Nanobody designs against a Burkholderiales cupin domain protein

The target was the (S)-ureidoglycine aminohydrolase cupin domain-containing protein from Burkholderiales.

Target sequence: MSKLIRIETQDLSRAKSGKPSRPISGNTTYLTLESFTASNDQLSSGVWEATAGSFRSNCAGYVEFCHILEGRCRVVDPDGTSHSFAAGDSFVLPEGFTGHWEVDERVKKVFFIAQTNSSGA

Starting nanobody, numbered sequentially along the chain: EVQLVESGGGVVQPGGSLRLSCAASGFTFSDRQMSWVRQAPGKGPEWVSRISKSGSHSYYADSVKGRFTISRDNSKNTLYLQMNSLRPEDTALYYCARWFLHDPMDTSSSQGTLVTVSS

This is the structural model for those sequences.
């Protein structure tokens, strides 16, 4: 019988650190802590935190729900349309999204990811 | 230091087979979904295949389904790609990659192995 799983958003000491592989500007670093994975890695949820900077995003093969807990960012569509987000805002990055992120102040988000069985191009 | 070292590339005729290997170090291999990504000359990167952390489930681009098989051996920290029925359009530099949020085709830790399919 499955039980509720809390998403840890405060204690990031066990989070895995990284850097975007396709930076645009600044020296963004990020922390990712996955609290939940299921369905043979097709589903995951957790918290992601990133320092100021900008980097390209590619949602090939997955869709992502984002909810911003802290900070400010903009997410820019492939056509150049910019969308601003701050604490309390939610959005979806659809499968195949190839825009970019501009992190204006250190941002923390909760995410849920569903991977697909096809290429997300 | 994270390292992904590919091998097994070469020159093969259409219809032939090759088996690529990727030796991983510097991270906990079994904690990562892994991918094969290829880049043909003058083209952008193309996702080829992905495998679950345990190796129990595999996913393929339509262009390679039925011809390529991804697998992994977590006890040897090694990822594999069996490529059968090769075609000239499979000619590319093949990279193994760790799957990451926002960057599921990150090849920054690898050099790739060249596959050339020509008669």
């Amino acid at each position: 019988m499955s039980k509720l799983i809390r998403i840890e958003t405060q204690d990031l000491s066990r989070a895995k650190s990284g850097k975007p592989s396709r930076p645009i500007s600044g020296n963004t670093t990020y922390l990712t802590l996955e609290s939940f994975t299921a369905s043979n890695d097709q589903l995951s949820s957790g918290v992601w935190e990133a320092t100021a900077g900008s980097f390209r995003s590619n949602c090939a093969g997955y869709v992502e729900f984002c909810h911003i807990l802290e900070g400010r960012c903009r997410v820019v569509d492939p056509d150049g349309t910019s969308h601003s987000f701050a604490a309390g805002d939610s959005f979806v990055l659809p499968e195949g999204f190839t825009g970019h992120w501009e992190v204006d102040e250190r941002v923390k988000k909760v995410f849920f990811i569903a991977q697909t069985n096809s290429s997300g191009a | 230091e994270v390292q992904l070292v590919e091998s097994g590339g070469g020159v093969v005729q259409p219809g032939g087979s090759l088996r690529l290997s990727c030796a991983a170090s510097g991270f906990t291999f079994s904690d990562r979904q892994m991918s094969w990504v290829r880049q043909a000359p003058g083209k952008g990167p193309e996702w080829v295949s992905r495998i679950s952390k345990s190796g129990s489930h595999s996913y393929y681009a339509d262009s390679v389904k039925g011809r390529f098989t991804i697998s992994r051996d977590n006890s040897k920290n090694t990822l594999y790609l069996q490529m059968n029925s090769l075609r000239p359009e499979d000619t590319a530099l093949y990279y193994c990659a760790r799957w990451f949020l926002h960057d599921p085709m990150d090849t920054s830790s690898s050099q790739g192995t060249l596959v050339t399919v020509s008669s």

All structures and binding effects described here came from computation, and none was measured.

1. W99F/D106S replaced a tryptophan resting against target Y62 and I113 and an aspartate touching target S21. The design came out behind the start in the prediction. It had no reliable placement, possibly because the smaller ring covered less hydrophobic surface, though either swap could have been responsible.

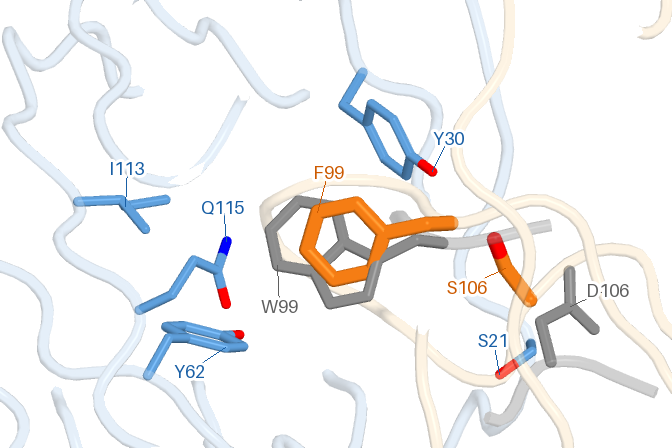
W99F/D106S with target S21, Y62 and I113, showing old side chains in gray, new ones in orange and target residues in blue. Each close-up shows one of several predicted models, with close polar atoms joined by dashes; the text follows the consensus of the predictions, so the two can differ.

2. H57Y/F100N changed a histidine hydrogen-bonded to target N40 and a phenylalanine grazing target Y30. The prediction put it about level with the start, which remained the incumbent. Y57 kept the bond, while the binder shifted and its H102 traded bonds to target S57 and N58 for packing against F111 and I113, perhaps an even exchange.

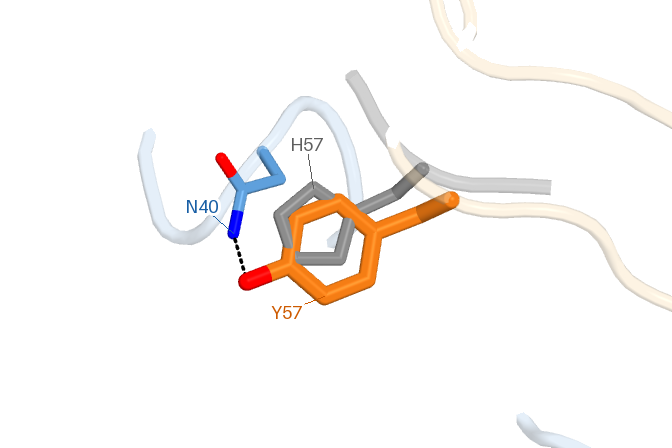
H57Y beside target N40.

3. H57G removed the side chain that lay against target N40 and bonded to it. This design came out far ahead in the prediction and became the incumbent. Glycine only brushed N40, but binder S52 now met that residue, K53 gained a salt bridge to target D41, and R50 switched its hydrogen bond from target Q115 to Q42. Removing bulk probably let the neighbors settle closer.

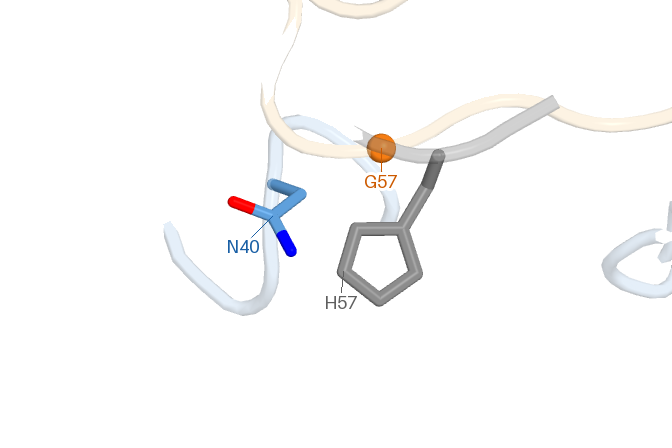
H57G beside target N40.

4. G57T/H102M altered that glycine near target N40 and a histidine nestled against target W48, F55 and W101, with hydrogen bonds to S57 and K109. In the prediction it fell far behind. No dependable binding mode emerged; methionine cannot reproduce the ring's hydrogen bonds, and threonine may also have crowded target N40.

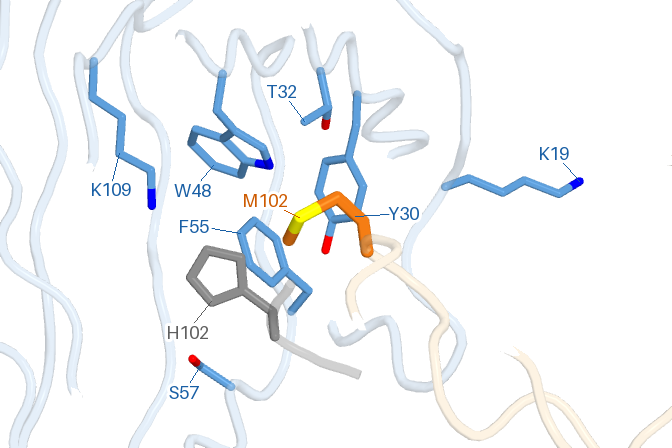
H102M overlaid on the earlier pose, with target W48, F55, S57 and K109.

5. F100S exchanged a phenylalanine that had no lasting target contact in the incumbent. The predicted result was roughly a tie, so F100 stayed. Serine skimmed target Y30, and binder W47 took over from Y59 against target S118 and S119. Position 100 apparently contributed little.

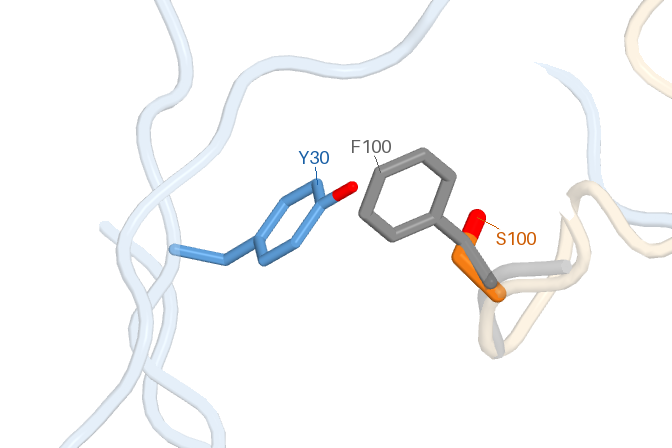
F100S beside target Y30.

6. L101V/D103I replaced a leucine lying against target W48, Y62, E64, F111 and I113, and an aspartate that hydrogen-bonded to target S21 and paired with R22. The pair landed far behind in the prediction. The binder could not be placed with confidence. Valine's shorter reach, isoleucine's lack of a polar group, or both could explain this.

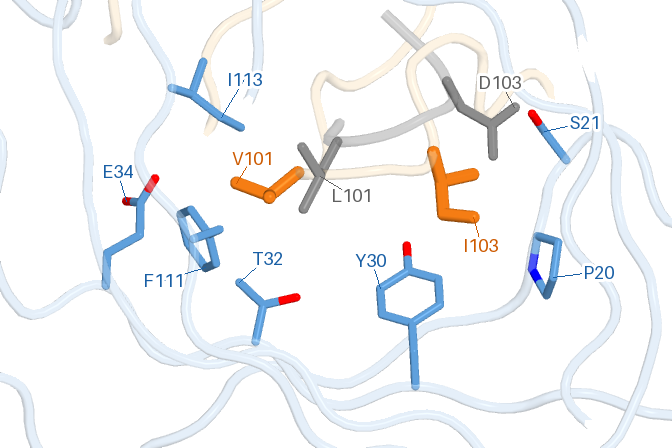
L101V/D103I with target S21, F111 and I113.

7. H102I/P104K changed the histidine among target W48, F55 and W101 and the proline against target N58 and Y62. The prediction left it far behind the incumbent. No convincing complex formed, plausibly because the loop lost both the histidine's hydrogen bonds and the proline's rigidity.

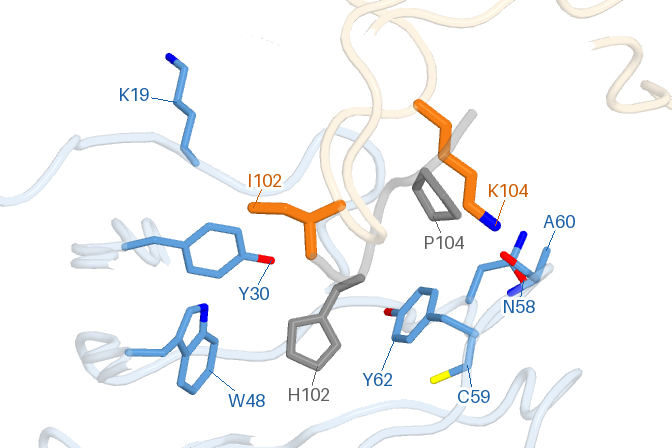
H102I/P104K overlaid on the earlier pose, with target W48, N58 and Y62.

8. S58T/Y59Q altered a serine brushing target S119 and G120 and a tyrosine spread across target Q42 and N117 to S119. It came out behind in the prediction. T58 grazed target S118, Q59 bonded to the backbone of target G61 and T116, and binder D31 lost its salt bridge to target K16. The new bonds apparently did not repay the lost contacts.

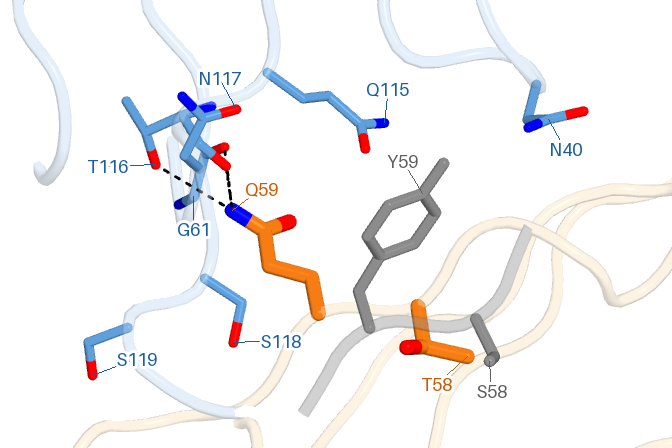
S58T/Y59Q with target G61, T116, N117 and S118.

9. G57Y/S58T swapped two residues in light contact with the target, the first at N40 and the second at S119 and G120. The design finished far behind in the prediction. Its placement was uncertain. Restored bulk at 57 may have undone glycine's benefit, although design 2 had accommodated tyrosine there, so S58T may have contributed.

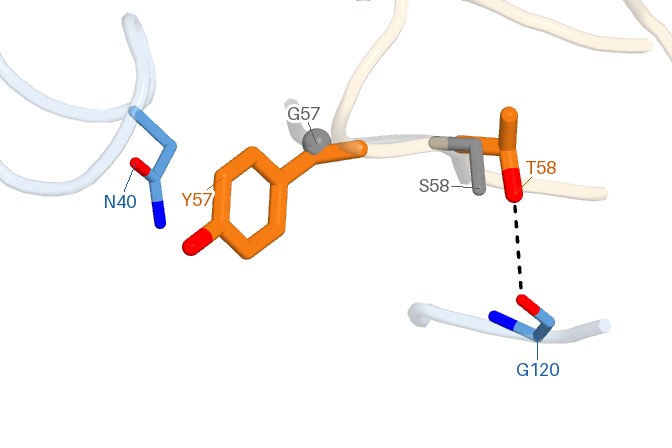
G57Y/S58T with target N40 and G120.

10. R32I/D103N replaced an arginine grazing target K16 and the aspartate engaging target S21 and R22. The prediction placed it far behind. I32 made no lasting contact, and N103 kept a hydrogen bond to target S21 but lost the bond to its backbone and the R22 salt bridge. Binder K53 also lost its bridge to target D41. The missing charge at 103 was a plausible cause, though not isolated.

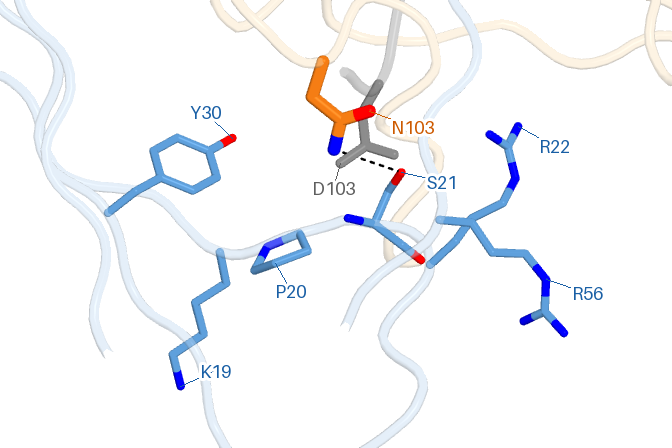
D103N with target S21 and R22.

11. R32L/L101I changed the same arginine near target K16 and the leucine against target W48, Y62, E64, F111 and I113. Coming out ahead in the prediction, it became the incumbent. L32 had no persistent contact, I101 kept only target W48, F111 and I113, and binder Y59 gained a bond to the backbone of target N40. Isoleucine may have fitted that hydrophobic patch better, but neither swap was tested alone.

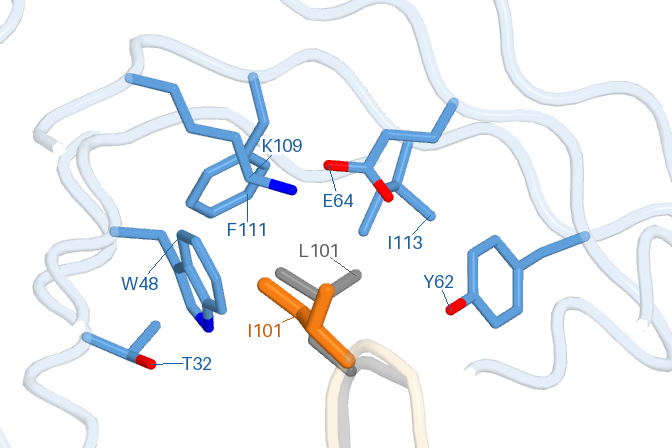
L101I with target W48, Y62, F111 and I113.

12. K53L/Y59H exchanged a lysine salt-bridged to target E34 and D41 and a tyrosine that bonded to target N40 and covered Q42, S118 and S119. This pair dropped far behind in the prediction. L53 kept its packing and backbone bond with target D41 but neither bridge, while H59 touched only target Q42. Lost charge pairing and a smaller ring probably both mattered.

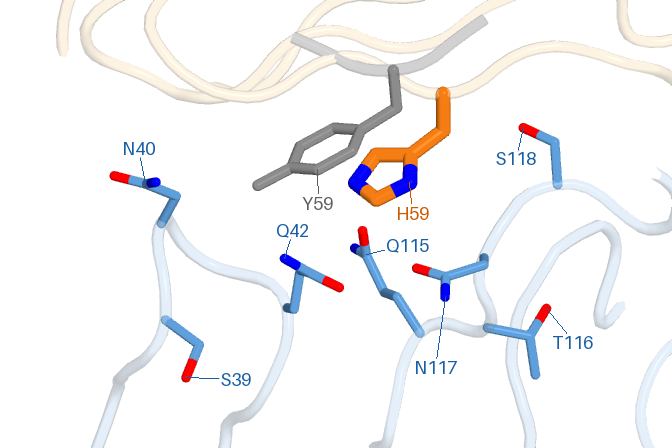
Y59H with target N40, Q42 and S118.

13. D31P/S108Y replaced the aspartate paired with target K16 and a serine just reaching target S21. It came out far behind in the prediction. No trustworthy arrangement was found. Proline removed the charge and may have strained the loop, and tyrosine may have crowded the interface edge.

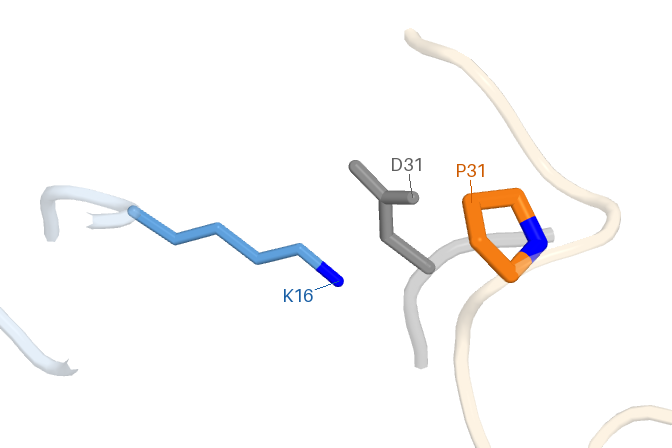
D31P beside target K16.

14. I101Y changed only the isoleucine seated on target W48, F111 and I113. The prediction ranked it far behind the incumbent. Tyrosine kept target I113 and hydrogen-bonded to E34 but left W48 and F111, suggesting that a long, polar-tipped ring suited this patch poorly.

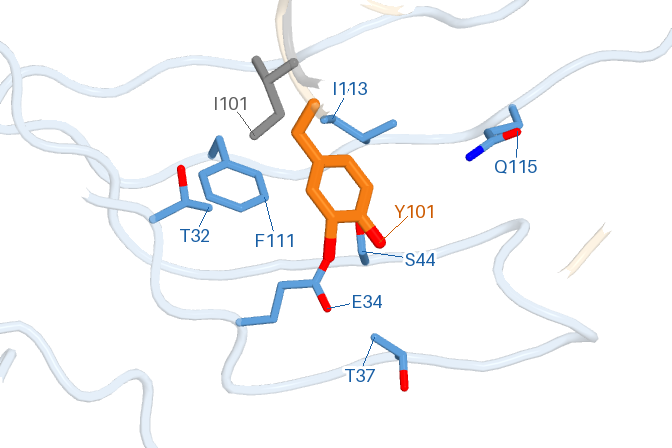
I101Y with target E34, F111 and I113.

15. K53R/S108G altered the lysine bridging target E34 and D41 and the serine near target S21. The design moved ahead in the prediction and became the incumbent. R53 kept both bridges, and G108 had no steady contact. Binder S56 gained a bond to target N40, while binder K65 and P104 reached target G120 and A60, respectively. Arginine's broader charged group may have spanned the two acids more comfortably, though S108G could have contributed.

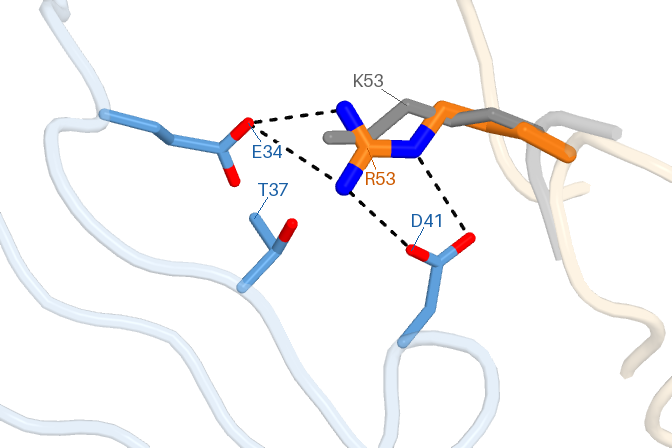
K53R with target E34, T37 and D41.

16. I101R/H102I replaced the isoleucine on target W48, F111 and I113 and the histidine bonded to target S57 and K109. In the prediction it ended far behind. The binder shifted, leaving R101 against target T32, I102 without a stable partner and D103 without its bridge to target R22. A charge probably suited the hydrophobic patch poorly, and isoleucine could not supply the histidine ring's bonds.

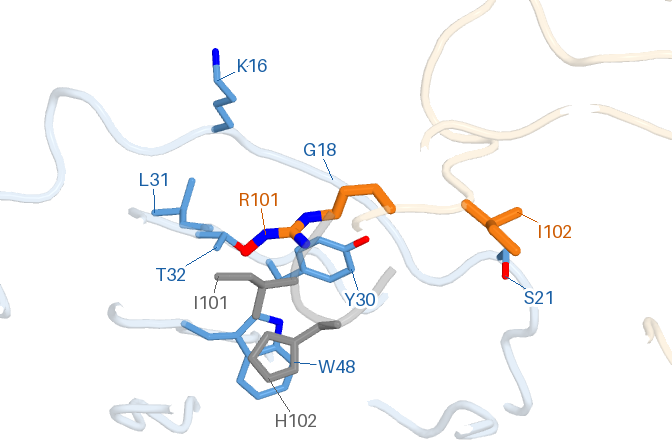
I101R/H102I with target Y30, T32 and W48, the earlier binder overlaid on the new pose.

Design 15 was the best overall. Carrying R32L/K53R/H57G/L101I/S108G, it came out far ahead of the start in the prediction, with a confidently modelled interface.

Final sequence: EVQLVESGGGVVQPGGSLRLSCAASGFTFSDLQMSWVRQAPGKGPEWVSRISRSGSGSYYADSVKGRFTISRDNSKNTLYLQMNSLRPEDTALYYCARWFIHDPMDTGSSQGTLVTVSS

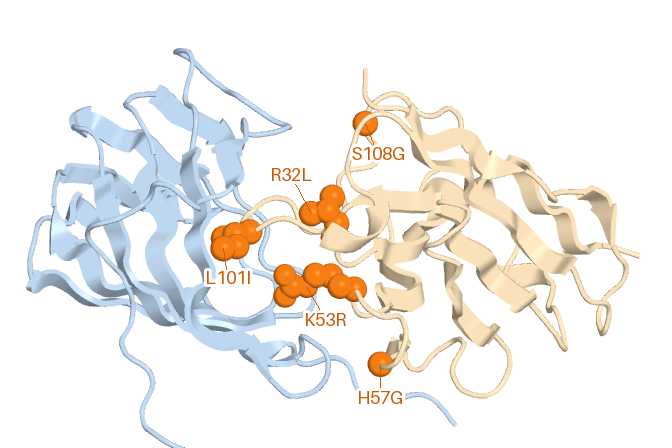
The final complex, with the target pale blue, the binder pale orange and side chains differing from the start as orange spheres.

Against this target, the predictions favored a binder loop combining hydrophobic packing with specific polar contacts. It had isoleucine or leucine at 101 against target W48, F111 and I113, histidine at 102 among the target's aromatic rings and bonded to S57 and K109, and aspartate at 103 for target S21 and R22. Binder W99 and P104 flanked these against target Y62.

Elsewhere, they favored a positive side chain at 53 for target E34 and D41, an acid at 31 for target K16, tyrosine at 59 across target Q42 and N117 to S119, and glycine at 57 beside target N40. Position 100 appeared tolerant. Designs fared worse when they restored bulk at 57, put tyrosine or arginine at 101, replaced H102, or removed the charges at 31, 53 or 103. Only positions 57, 100 and 101 were varied alone, so the other preferences were inferred from paired swaps and modelled contacts.